# Substitutions in a minibinder against an Rrf2 family regulator

The target was a bacterial Rrf2 family transcriptional regulator.

Target sequence: MNTSSRFTVGIHILTLLAYGGGEAMTSEYMAGSVNTNPVVIRRLLSLLRAARLVTSQGGPGGGWQLARPARGITLRDVYLATEGNTLFPMHPNAPNPRCPVGSTIQSALSGHFDDARHALEQQLGQTTIADLVQEVKTQPR

Starting binder sequence: SEEQERMKRLGYELAAAVEKEYGDSEEMLRLQDAILEKVQNGEFDREDYEYMLARFEELKREQ

Computed backbone of the complex, before any changes:
């Protein structure tokens, strides 16, 4: 099951807002760039706003803007805003407590899964939205 | 196909309707997320629509 393109779309949204020089953009405009329905964009914007990555202004001429400079927003920030905390979910049923493996495996794995999550987040923390804007501007066409 | 495009439109319409009603409801937000996930993956069919519409109507009554 492919559970999420939220991370990718969230990055696309923030890169658009940064690329546009900080001017407000509508969800309809961003949906055109992403090639998706505006409802998808609005759901992502609500998640990004809850994480304080974007702000909105209502009314005519309103729209969405970055809440922080693009150089201060990392891919880790977007990952946490869009994907939640569970990288490798455990099976929803508790394992058989009478089995030596079943009674210990989830506890034994938790530290290893934490280490993997930390490594992923550390890597994502090294790239900013500003970096992506620069990469877009220097891509050959 | 024409049916796939119709189901995609219906899925987005349902997600927009849920958005309009979700308030602070965690269950409404989970429903919207489930709808959008299936639509975006090309997995949203008539059975999904009927089930999720019924779930939406239930949640509206609980508010």
């Amino acid at each position: 099951m492919n559970t999420s393109s939220r991370f990718t779309v969230g990055i696309h949204i923030l890169t658009l807002l940064a690329y546009g020089g900080g001017e407000a953009m509508t969800s309809e405009y961003m949906a055109g760039s992403v090639n998706t329905n505006p409802v998808v964009i609005r759901r992502l914007l609500s998640l990004l706003r809850a994480a304080r990555l974007v702000t909105s202004q209502g009314g005519p001429g309103g729209g969405w803007q970055l809440a922080r400079p693009a150089r201060g927003i990392t891919l880790r920030d977007v990952y946490l805003a869009t994907e939640g905390n569970t990288l490798f979910p455990m099976h929803p049923n508790a394992p058989n407590p009478r089995c030596p493996v079943g009674s210990t495996i989830q506890s034994a794995l938790s530290g290893h899964f934490d280490d993997a999550r930390h490594a992923l987040e550390q890597q994502l923390g090294q790239t900013t939205i500003a970096d992506l804007v620069q990469e877009v501007k220097t891509q050959p066409r | 196909s024409e049916e796939q495009e119709r189901m995609k439109r219906l899925g987005y319409e349902l997600a927009a309707a849920v958005e309009k009603e979700y308030g602070d409801s965690e269950e409404m937000l989970r429903l919207q997320d489930a709808i959008l996930e299936k639509v975006q993956n090309g997995e949203f069919d008539r059975e999904d629509y009927e089930y999720m519409l019924a779930r939406f109507e239930e949640l509206k009554r609980e508010q």

All structures and binding changes described here were computed predictions, not measurements.

## Round 1: E19Q+N41L

E19Q+N41L was predicted to make the binder far less potent than the starting sequence, which remained the working design. On binder helix 1, E19 had packed against target R42 and formed a salt bridge with it, while N41, on helix 2, only grazed target N2. The variant had no reliable bound structure. Losing the charge at position 19 was the likelier cause, although the substitutions were not separated.

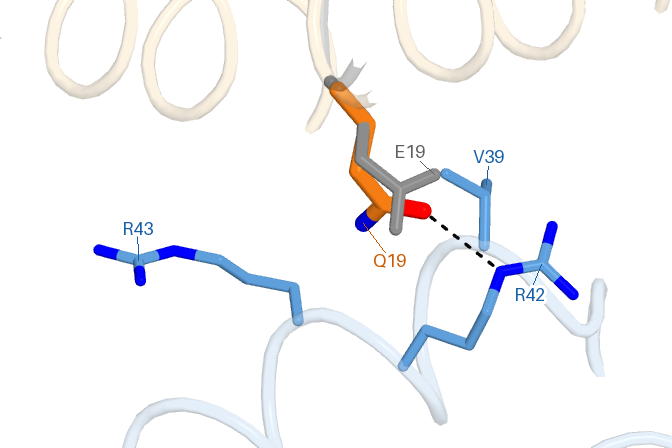
E19Q near target V39, R42 and R43, with the old side chain gray, the new one orange and target residues blue. Each close-up shows one of several predicted models, with close polar atoms joined by dashes; the text goes by what most predictions agree on, which may be fewer bonds.

## Round 2: Y12E

The Y12E variant was a much worse predicted binder than the working design. Y12, on helix 1, had rested against target N37, V39 and V40, but with glutamate the model found no convincing complex. A charged side chain probably made a poor replacement for an aromatic ring on this largely nonpolar patch.

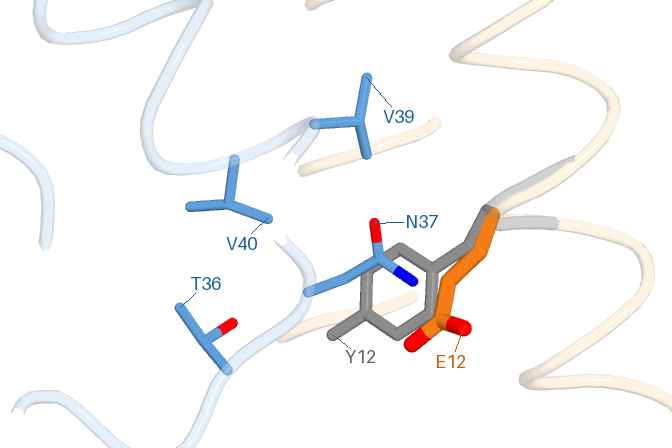
Y12E, overlaid on the earlier pose, near target T36, N37, V39 and V40.

## Round 3: Y22M+E47S

Y22M+E47S brought a gain in predicted affinity and became the working design. Neither loop position 22 nor position 47 on helix 3 touched the target consistently, before or after. Binder L29 began packing against target R43, suggesting an indirect adjustment that could not be assigned to either substitution.

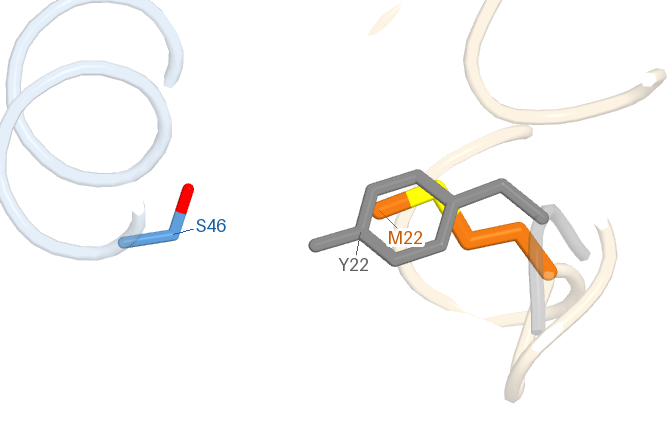
Y22M near target S46.

## Round 4: L36A

With L36A, the modelled binder held the target far less firmly. L36, on helix 2, had packed against target R43, whose side chain offers a hydrocarbon stem below its charged tip. Alanine was probably too short to cover it, and no dependable binding mode emerged.

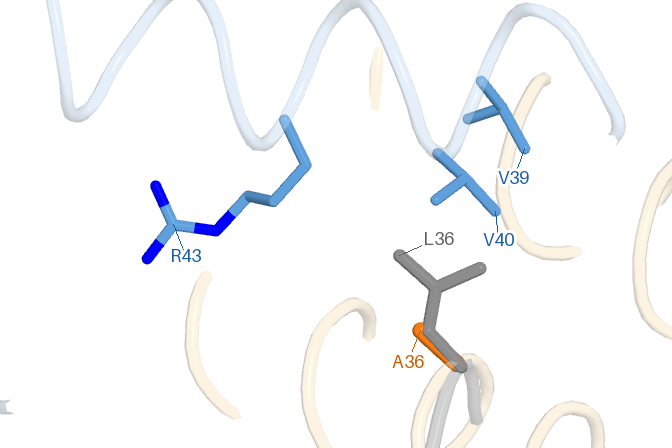
L36A, overlaid on the earlier pose, near target V39, V40 and R43.

## Round 5: E19P+D33N

E19P+D33N was expected to bind far more loosely than the working design. Binder E19 had paired with target R42, and D33, on helix 2, with target R6 and R43. Both negative charges disappeared, and proline may also have distorted helix 1. Any of these changes could have left the complex as uncertain as it was.

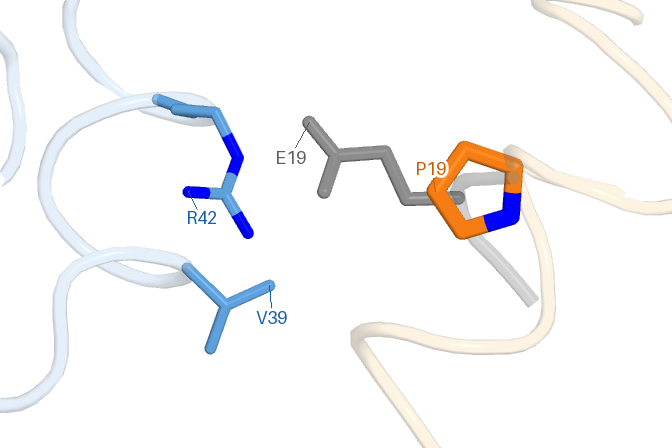
E19P, overlaid on the earlier pose, near target V39 and R42.

## Round 6: Y12G

Y12G rendered the binder much less potent in the prediction, with no credible placement on the target. Glycine offered no side chain to cover target N37, V39 and V40, and it tends to destabilize helices. Together with Y12E, this suggested that the tyrosine's packing surface mattered.

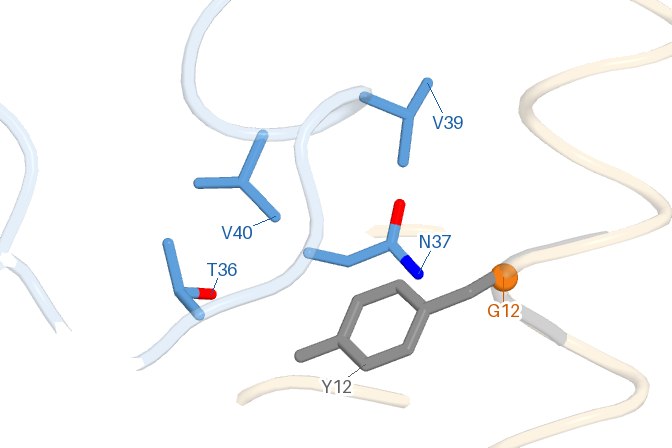
Y12G, overlaid on the earlier pose, near target T36, N37, V39 and V40.

## Round 7: L36N

The L36N variant was computed to be a far worse binder than the working design, and its pose was unresolved. Asparagine restored some of the bulk that alanine lacked, but was polar. Packing against target R43 apparently called for both size and nonpolar character.

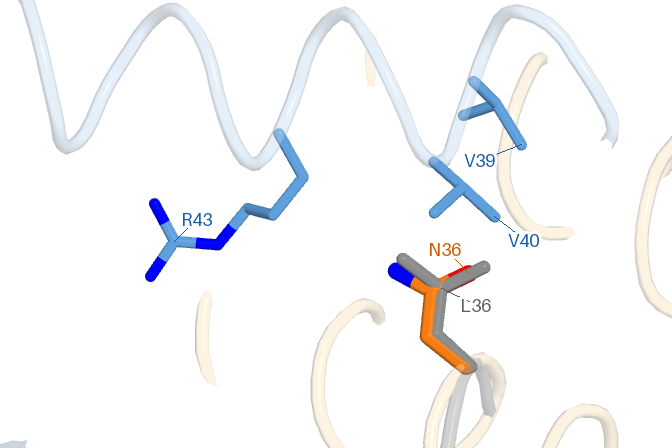
L36N, overlaid on the earlier pose, near target V39, V40 and R43.

## Round 8: E19Y

E19Y caused a large loss of predicted affinity, and the binder could not be placed with confidence. Tyrosine can stack against arginine but could not reproduce the salt bridge to target R42. This lone substitution supported a need for glutamate, though the ring's bulk may also have hurt.

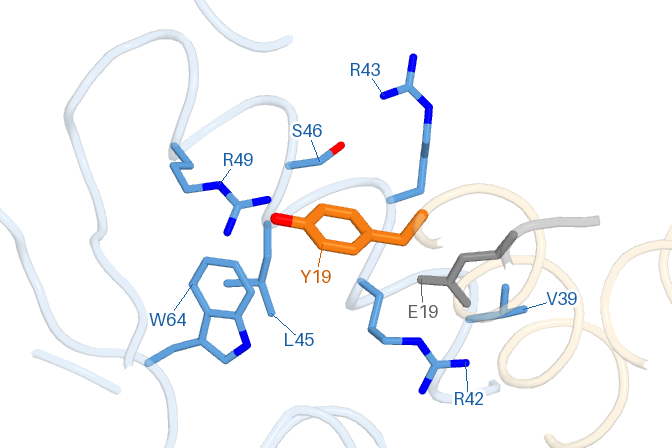
E19Y, overlaid on the earlier pose, near target V39, R42, R43, L45, S46, R49 and W64.

## Round 9: M22L+E43R

With M22L+E43R, the binder was predicted to hold the target more firmly, and both substitutions entered the working design. Both lay in binder loops. Position 22 still made no lasting contact, while the new arginine brushed target M1, where glutamate had made none. So light a touch did not explain the gain.

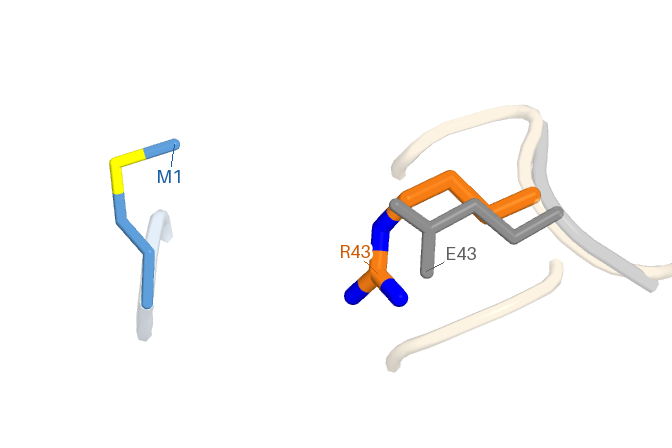
E43R near target M1.

## Round 10: V18I

V18I was expected to bind about on par with the working design and was not retained. Neither valine nor the slightly larger isoleucine engaged the target from this helix 1 position. Binder L29 lost its packing on target R43, which suggested that this contact was dispensable.

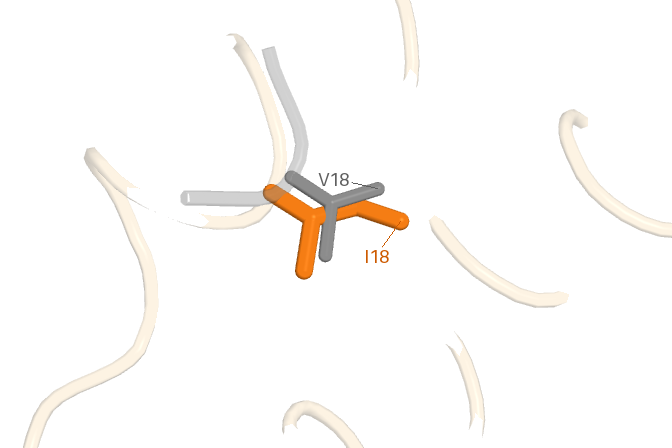
V18I, with no target residue close enough to be drawn.

## Round 11: Q40E

Q40E made the modelled binder more potent and was carried into the working design. Q40, on helix 2, had packed against target V40. Glutamate, similar in shape, kept that contact and added a hydrogen bond to target T36. Nearby, binder E37 gained a hydrogen bond to target T3, and binder N41 packed against the same threonine. The carboxylate, a strong hydrogen bond acceptor, may have helped seat this stretch of helix against the target's loops.

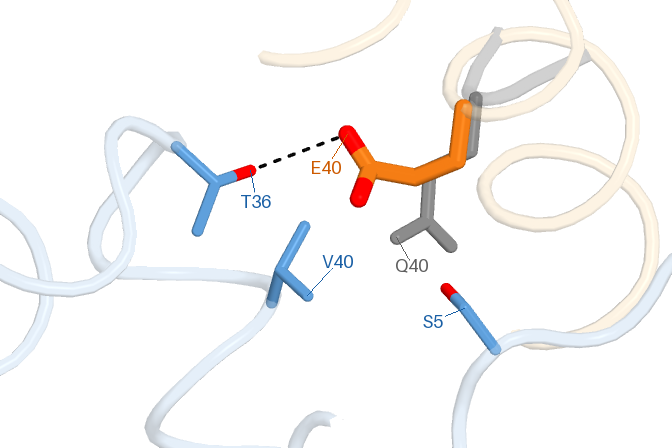
Q40E near target S5, T36 and V40.

## Round 12: E19D+E40R

The E19D+E40R variant was a much poorer predicted binder than the working design and yielded no trustworthy complex. Aspartate kept the charge at position 19 but had less reach toward target R42. Arginine reversed the charge at position 40 and could not accept a hydrogen bond from target T36. Either could have been responsible.

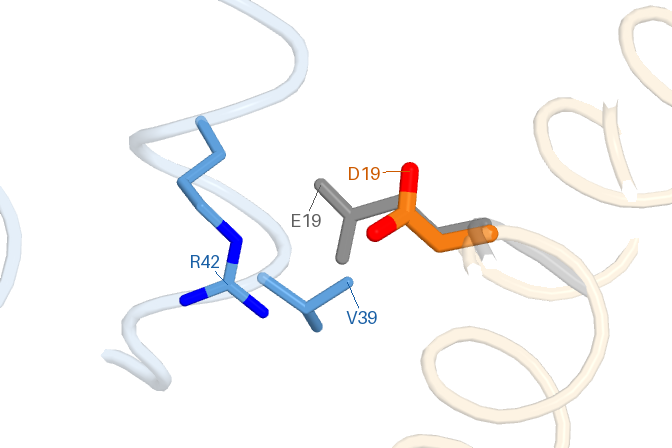
E19D, overlaid on the earlier pose, near target V39 and R42.

## Round 13: E37R

E37R led to a loss of predicted affinity. On helix 2, E37 had formed a hydrogen bond with target T3, whereas arginine found no steady partner. The bond from binder E40 to target T36 also vanished, suggesting that these neighboring polar contacts supported each other.

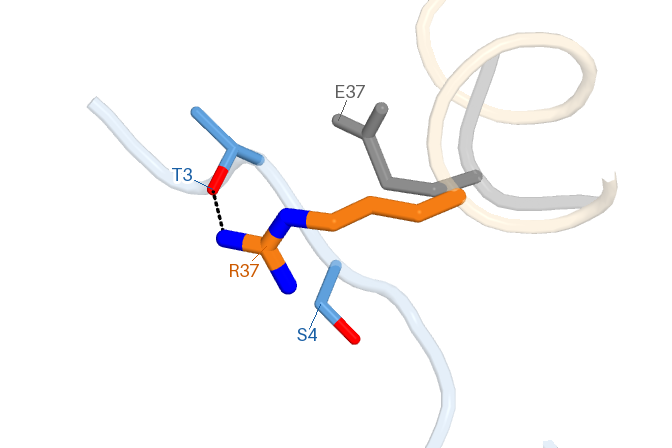
E37R near target T3 and S4.

## Round 14: D33Y+E40R

With D33Y+E40R, the binder's computed hold on the target was far weaker, and its position was uncertain. Tyrosine removed the charge that had paired with target R6 and R43, while arginine replaced the glutamate bonded to target T36. Together they probably made helix 2 less complementary to an arginine-rich surface.

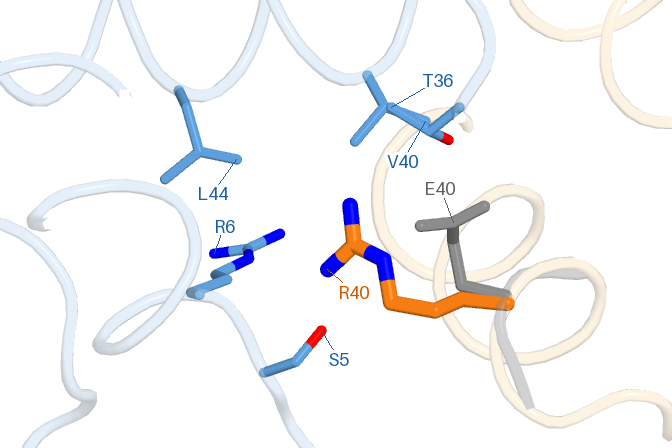
E40R, overlaid on the earlier pose, near target S5, R6, T36, V40 and L44.

## Round 15: E40R+N41S

E40R+N41S was expected to bind much more loosely than the working design, and no clear bound arrangement appeared. Binder N41 had packed against target T3 and hydrogen bonded to its backbone, which the shorter serine might not have reached. Every variant carrying E40R had fared badly, casting suspicion on that arginine, although it was never tested alone.

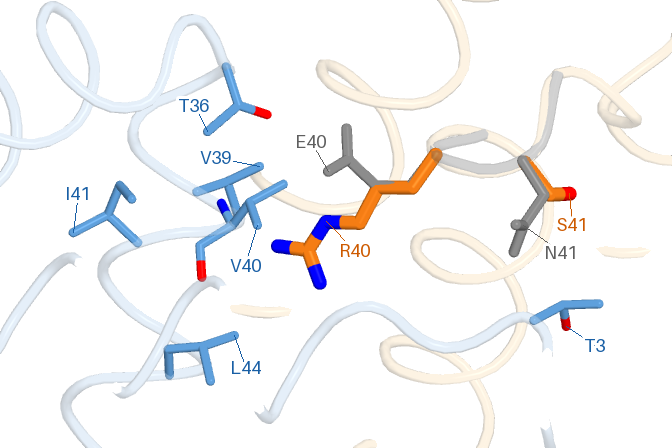
E40R+N41S, overlaid on the earlier pose, near target T3, T36, V39, V40, I41 and L44.

## Round 16: L36M+E37D

L36M+E37D was predicted to leave the binder far less potent, without a well-defined complex. By then, binder L36 packed against target V40 as well as R43, and E37 bonded to target T3. Both substitutions looked conservative, but methionine lacked leucine's branching and aspartate lacked glutamate's reach. Shape or length may therefore have mattered.

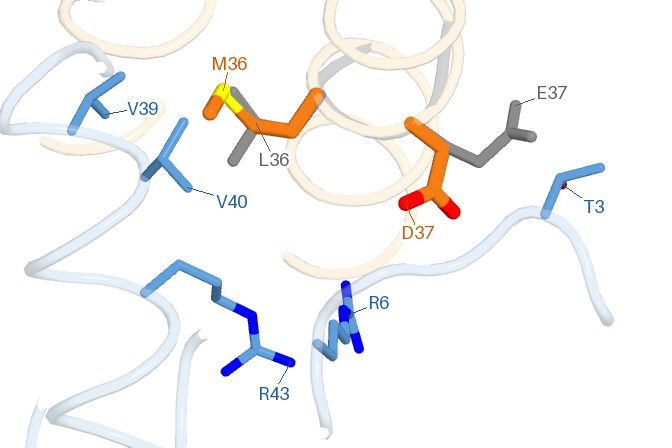
L36M+E37D, overlaid on the earlier pose, near target T3, R6, V39, V40 and R43.

## Round 17: D33T+L36F

The D33T+L36F variant was a far worse modelled binder than the working design, with no reliable pose. Threonine could not form salt bridges with target R6 and R43, and phenylalanine may have crowded the space leucine had filled beside target V40 and R43. Their separate effects remained unknown.

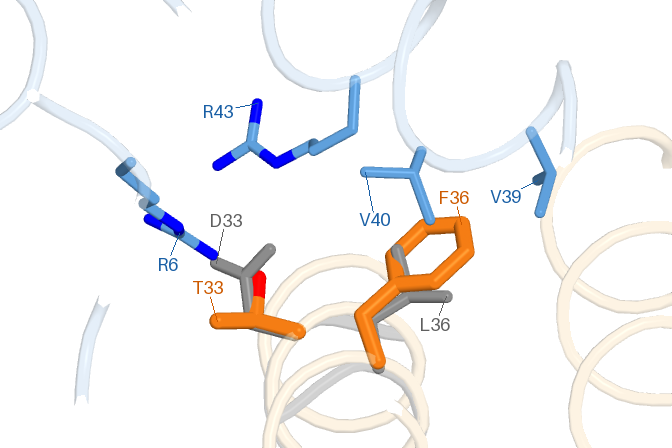
D33T+L36F, overlaid on the earlier pose, near target R6, V39, V40 and R43.

## The final design and what the predictions favored

The best design, reached in round 11, carried Y22L+Q40E+E43R+E47S. It was predicted to bind far better than the starting sequence, through a confidently modelled interface.

Final binder sequence: SEEQERMKRLGYELAAAVEKELGDSEEMLRLQDAILEKVENGRFDRSDYEYMLARFEELKREQ

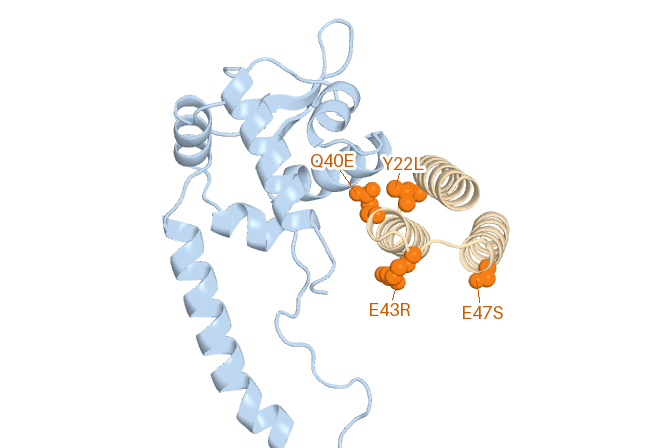
The final complex, with the target pale blue, the binder pale orange and the side chains that differ from the start as orange spheres.

The predictions favored a nonpolar center, with binder Y12 against target N37 and V40 and binder L36 against target V40 and R43. They disfavored glutamate or glycine at position 12, and small or polar residues at position 36, where methionine and phenylalanine also fared badly in paired substitutions. Binder A15 and L29 added packing on target V39 and R43, respectively, but were never varied.

Around that center, the predictions favored acidic side chains facing the target's arginines: binder E19 for target R42, and binder D33 for target R6 and R43. The evidence for D33 came only from paired substitutions. At the target's loops they favored hydrogen bonding, from binder E40 to target T36 and from binder E37 and N41 to target T3. The changes to avoid were neutralizing, reversing or shortening these acidic side chains, since every variant that did so lost predicted affinity.